# Designing a nanobody against an Escherichia coli fimbrial protein

The starting design was a 120-residue nanobody modelled against a fimbrial protein from Escherichia coli. Every structure and effect described here came from computational prediction, not from measurement.

Target sequence: MNKYIIQWCFTVFIFSFSGATFAAPKGICTSDNGAFHSTLDFSGYLITADENKVGETFNKTVTNGDSYPAHCHCDTGKVGEFPYIYYTARINEALSYAGVRSNVNYFNLNPNLDVGISIDLLGVGYINAPFEYHANRPTGGSYKCSRTDPLSISSGAKAIIYFYIKKTFAGKLIIPETLVAKLYGTISRDTPVDYSQPMADVYIRGDITAPQSCEINSLRPINFDFKEIPAADFSSVAGSTVTTHKITKTVTIELSVLGSVA

Starting nanobody, numbered sequentially along its chain: EVQLVESGGGVVQPGGSLRLSCAASGFTFSSYGMYWYRQAAGIERELIARIETNGRTTYVDSVKGRFTISRDNSENTMYLQMNSLRAEDTGLYYCAKGGDPSEPFSQPIWGQGTLVTVSS

Predicted structure:
Amino acid sequence: MNKYIIQWCFTVFIFSFSGATFAAPKGICTSDNGAFHSTLDFSGYLITADENKVGETFNKTVTNGDSYPAHCHCDTGKVGEFPYIYYTARINEALSYAGVRSNVNYFNLNPNLDVGISIDLLGVGYINAPFEYHANRPTGGSYKCSRTDPLSISSGAKAIIYFYIKKTFAGKLIIPETLVAKLYGTISRDTPVDYSQPMADVYIRGDITAPQSCEINSLRPINFDFKEIPAADFSSVAGSTVTTHKITKTVTIELSVLGSVA
Amino acid sequence: EVQLVESGGGVVQPGGSLRLSCAASGFTFSSYGMYWYRQAAGIERELIARIETNGRTTYVDSVKGRFTISRDNSENTMYLQMNSLRAEDTGLYYCAKGGDPSEPFSQPIWGQGTLVTVSS
Repeated sequence: MNKYIIQWCFTVFIFSFSGATFAAPKGICTSDNGAFHSTLDFSGYLITADENKVGETFNKTVTNGDSYPAHCHCDTGKVGEFPYIYYTARINEALSYAGVRSNVNYFNLNPNLDVGISIDLLGVGYINAPFEYHANRPTGGSYKCSRTDPLSISSGAKAIIYFYIKKTFAGKLIIPETLVAKLYGTISRDTPVDYSQPMADVYIRGDITAPQSCEINSLRPINFDFKEIPAADFSSVAGSTVTTHKITKTVTIELSVLGSVA
Repeated sequence: EVQLVESGGGVVQPGGSLRLSCAASGFTFSSYGMYWYRQAAGIERELIARIETNGRTTYVDSVKGRFTISRDNSENTMYLQMNSLRAEDTGLYYCAKGGDPSEPFSQPIWGQGTLVTVSS
């Protein structure tokens, strides 16, 4: 009885996956000719000395202004017109998670910076990645699944890029084109994401310039030890000088240049 | 009104070359990605090349290394240089403008197409 049930479930599962639709997308949205290569360029970004301190955050909204042709595909029992695309965003697996700060997820970018990203969804605004099955909110309209003519999609072409300083720097820090996120679309919340078929690959590139700064003695106090002075050597006049016990101390002050030269 | 006018199609022998042009008007050309589509008889239009606002280009595998898309924003014109043409490249070639990113579920706007025939 259990062997027959397991065999039936396994056969039905294999039959469902190996059917005529095995190679065709089901319920997902795909960019024509592969994922859209979205480049979000923040070149020429200037920060202040106050922003260039460990623990500080700053951000920039970036758009490339492009759209891309896409198709959303019907699924078994899910045909006709749909009001929304359900978006899922994953962070590049090469970028290790670095924590949450001010409701933004951060990921290790390089020795100086952690990075976060919020992706604009039509009619919703910016959603911090990663996220799953977030519907857009267009003002009216619908699309047919598996239609002949493509949709024009701009999801992934506009984002807020967040930076967190984990090590200060001076001058220009160059960030080469780096994959940060992959964006996926489905026709419904019930449709499994196909992680092999992103709609967009979201890259960042650019540079950040910070002024050079210095610290004096690493903000450590300079200590004087006034050794014991006999009470008889003190003047009874407030503010007068004790001439028999002059203490001179030579101190070495450490000057540090904050940040690495980029 | 958006207008896209393709030209440069014709009859050519296998291994030959053609250069298609797309003259655009009625919109800010430099603000939109531009596309070339191809339609063979009895087949749906297929995207074969695109050029983004930043100049990045993408091609379908069947034309990589043979076709080159380009744009001249000062002339509001997109081009397709087609080299090493094959019989399977025969079809109607459409210029297309990308949809407005602020409009829900918009679609590209196509020209009327220019015919390319590759035959011996």

All three of the nanobody's binding loops met the target. In CDR1, Y35 lay against target S67 and P69, while CDR2 reached F36, H37, N64, D66 and E177. CDR3 paired its backbone with target S152 and set F105 into a patch around P138. The framework joined in too, with a salt bridge from R45 to target D149.

Trial 1. G99S replaced a CDR3 glycine whose backbone hydrogen-bonded to target S152. Predicted binding under G99S was severely impaired, and the nanobody could no longer be placed reliably. The loop may need glycine's small size or unusual backbone freedom here.

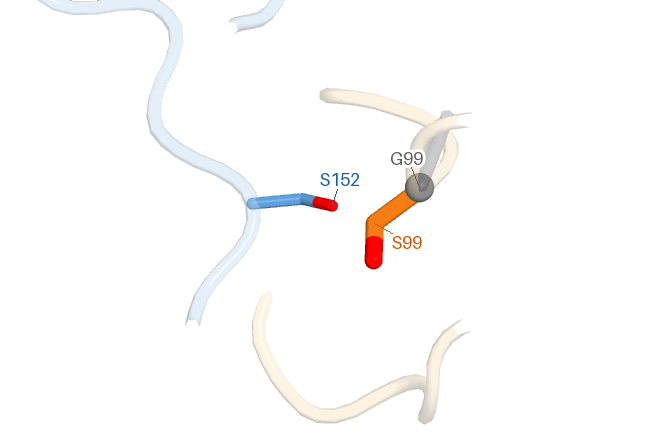
G99S laid onto the earlier pose near target S152, with the old residue in gray, the new one in orange and the target in blue. Throughout, dashed lines are the polar contacts of just the one model drawn; the text counts only contacts that most of the models share.

Trial 2. E52F put an aromatic ring in CDR2, where glutamate had rested against target F36 and the similarly charged D66. For this variant, computed affinity declined sharply. No dependable pose emerged, but the rigid ring was perhaps too bulky for the space.

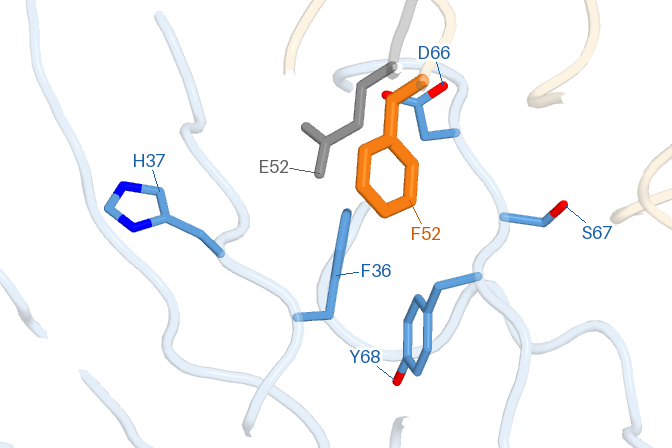
E52F with target F36, H37, D66, S67 and Y68.

Trial 3. G98K added a long, positive side chain to a CDR3 glycine that only grazed target S67 and S152. The G98K form was predicted to perform far worse than the working design. Its placement was uncertain, though lysine may have crowded the interface or distorted the loop.

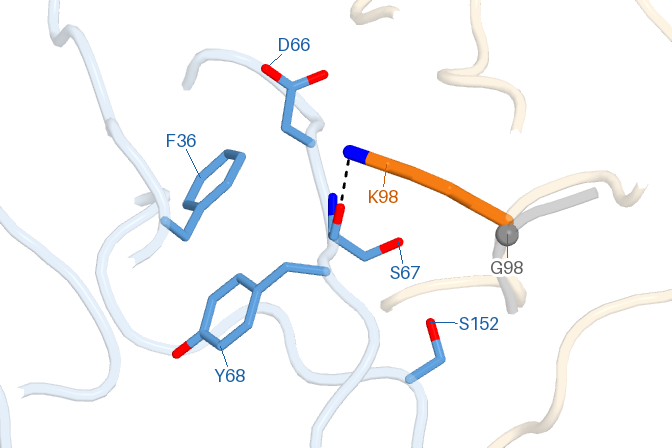
G98K with target F36, D66, S67, Y68 and S152.

Trial 4. R56N shortened a CDR2 arginine that lay against target H37, hydrogen-bonded to it and formed a salt bridge with E177. The variant's modelled affinity decreased. Asparagine merely brushed target H37 and T39, apparently too short to keep those bonds. A new contact between binder Q107 and target R147 did not compensate.

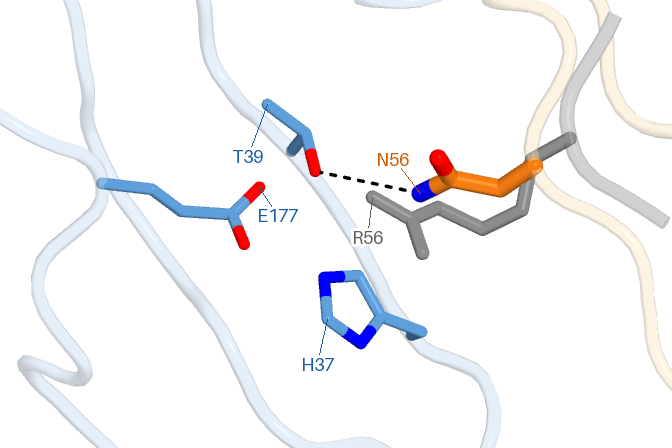
R56N with target H37, T39 and E177.

Trial 5. E52R reversed the charge of the glutamate beside target F36 and D66. Binding under E52R was predicted to be badly impaired, and no trustworthy pose was found. Pairing a positive charge with D66 looks attractive on paper, but arginine, like phenylalanine, may have been too large.

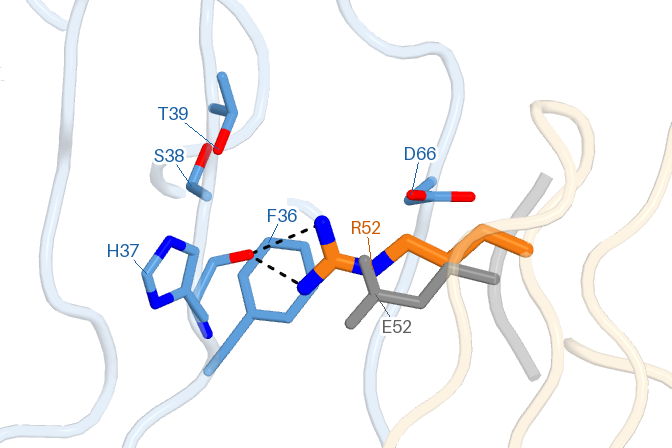
E52R with target F36, H37, S38, T39 and D66.

Trial 6. P108L replaced a CDR3 proline that sat against target P150. For this variant, predicted affinity improved, and it became the working design. Leucine kept P150 and also reached target P69 and S152, so broader nonpolar packing was a plausible reason. Elsewhere, binder Q107 met target R147, while binder R56 lost its salt bridge to E177.

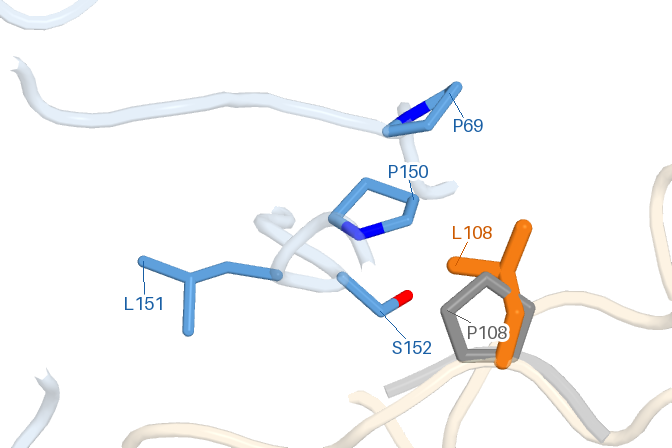
P108L with target P69, P150, L151 and S152.

Trial 7. L108M exchanged that leucine, with its contacts to target P69, P150 and S152, for an unbranched side chain. In the prediction, the L108M form performed worse than the working design. Methionine retained only P69, suggesting that shape mattered as well as hydrophobicity.

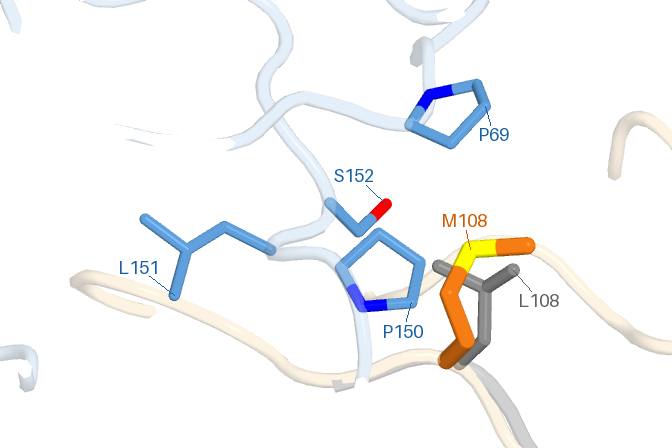
L108M with target P69, P150, L151 and S152.

Trial 8. E52M swapped the glutamate touching target F36 and D66 for a neutral, flexible residue of similar length. The variant's computed affinity was maintained, and the replacement was not kept. Methionine touched the same two residues without the repulsion, so removing the charge was apparently not enough.

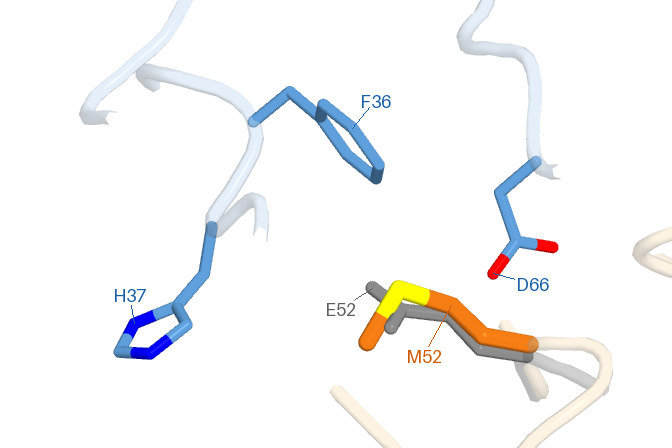
E52M with target F36, H37 and D66.

Trial 9. F105L removed the CDR3 ring nestled among target P83, I85, P138, G141, S142 and Y143. Modelled binding under F105L was impaired. Leucine reached only S142 and Y143, and binder E52 also lost its packing against target D66. The smaller side chain probably could not span this broad, largely nonpolar patch.

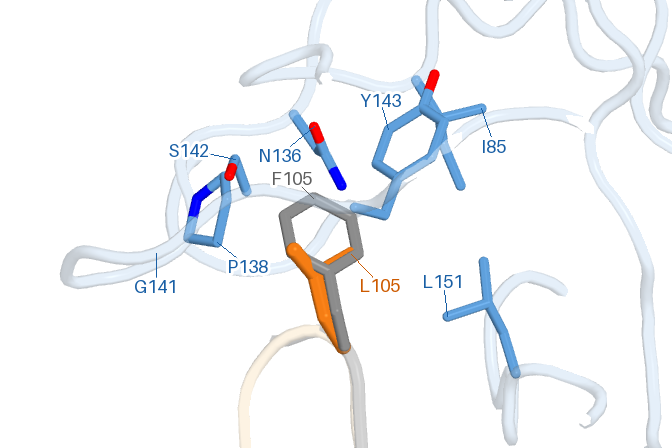
F105L with target residues including I85, P138, G141, S142 and Y143.

Trial 10. R56E reversed the charge of the CDR2 arginine, which still touched and hydrogen-bonded to target H37. For this variant, expected affinity declined. Glutamate instead formed a salt bridge with target R205, outside the original site, hinting that the nanobody had shifted. A shorter, negative side chain probably suited the area around H37 and E177 poorly.

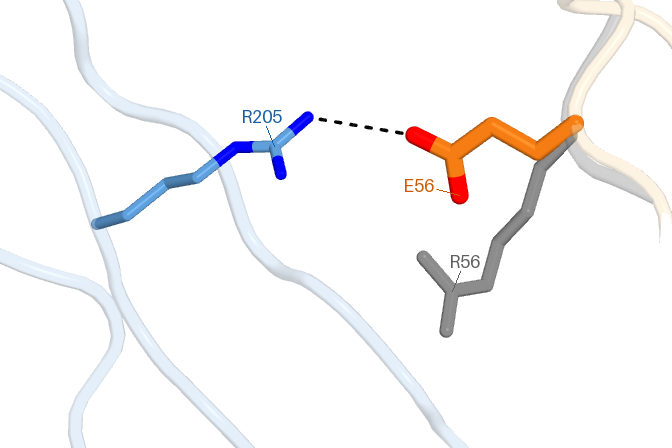
R56E with target R205, the earlier binder laid onto the new pose.

Trial 11. E52Q turned the glutamate next to target F36 and D66 into its neutral amide. The E52Q form was predicted to perform better than the working design, and the replacement was carried forward with P108L. Glutamine stayed against F36, left D66 and hydrogen-bonded to the backbone of target H37, although binder L108 lost touch with target S152. Since methionine had also removed the charge, the new hydrogen bond was the likelier source of the gain.

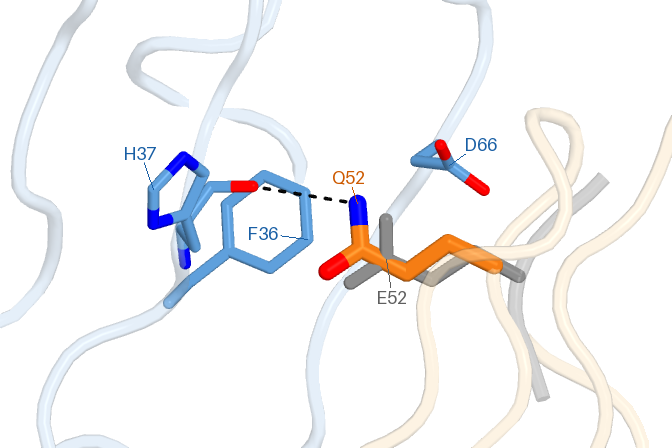
E52Q with target F36, H37 and D66.

Trial 12. E103R flipped the charge of a CDR3 residue that only skimmed target L122. The variant's predicted affinity was maintained, and the working design stayed as it was. Arginine made equally little contact, although the backbone of binder P101 gained a hydrogen bond to target S154. Position 103 seemed too peripheral for its charge to matter.

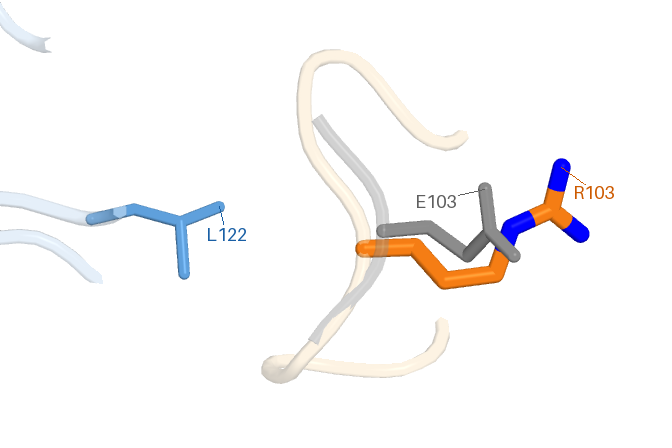
E103R with target L122.

Trial 13. S102D added a negative charge at the neighboring CDR3 serine, also in faint contact with target L122. Computed binding under S102D was preserved, and the replacement was not adopted. Aspartate likewise stayed on the fringe. The bond from binder P101 to target S154 appeared again, apparently to little effect.

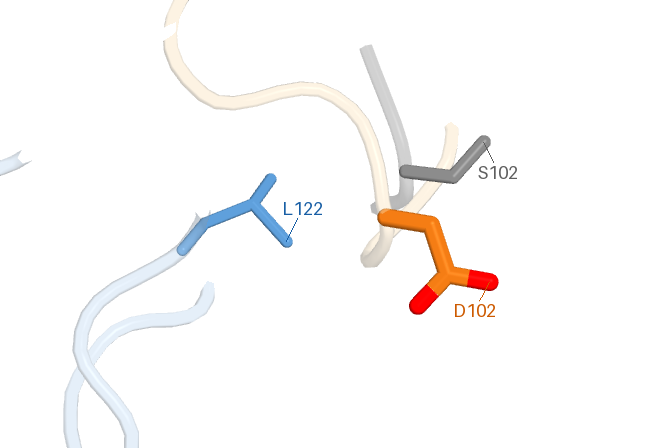
S102D with target L122.

Trial 14. Y35R replaced the CDR1 tyrosine that leaned on target P69 and hydrogen-bonded to the S67 backbone. For this variant, modelled affinity declined steeply. Arginine kept both contacts, added a bond to the S67 side chain and touched Y68. Binder R50 traded its bond to target D32 for contacts with G34 and P69, and binder G99 gained a bond to S67. Meanwhile, binder R45 lost its salt bridge to target D149, and F105 lost target G141. Those losses may have contributed, but the contacts did not clearly explain so large a drop.

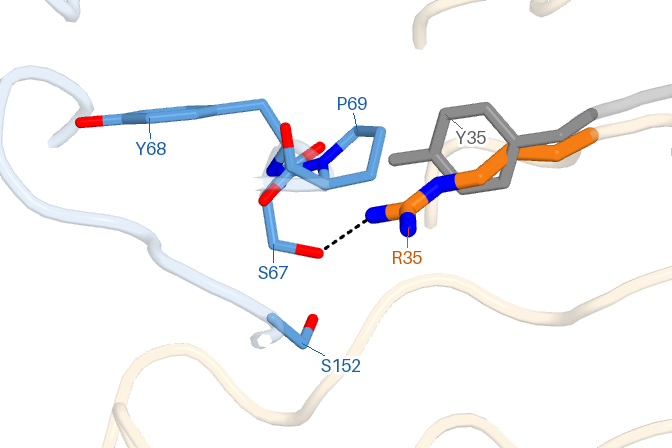
Y35R with target S67, Y68, P69 and S152.

The best design overall was E52Q/P108L, with a confidently modelled interface and far better predicted binding than the start. In its final model, binder R56 again formed the salt bridge to target E177, while L108 touched only target P150, leaving the reason for leucine's advantage less certain.

Final sequence: EVQLVESGGGVVQPGGSLRLSCAASGFTFSSYGMYWYRQAAGIERELIARIQTNGRTTYVDSVKGRFTISRDNSENTMYLQMNSLRAEDTGLYYCAKGGDPSEPFSQLIWGQGTLVTVSS

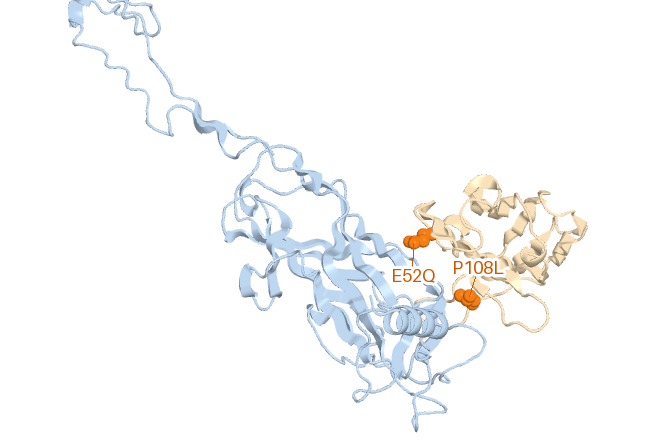
The final complex, with the target in pale blue, the nanobody in pale orange and the E52Q/P108L side chains as orange spheres.

Against this target, the predictions favored an aromatic ring at binder position 105 for the patch around target P138, a branched leucine at 108 against P150, and tyrosine at 35 beside S67 and P69. In CDR2, they favored a long, positive arginine at 56 for target H37 and E177, and a neutral, medium-sized hydrogen-bonding residue, glutamine, at 52. Binder T53, S106 and R45 supplied further polar contacts but were never varied, while positions 102 and 103 tolerated changes in charge. The predictions argued against adding side chains at G98 or G99, placing bulky residues at 52, shortening R56 or F105, and trading Y35 for arginine, despite the extra contacts it made.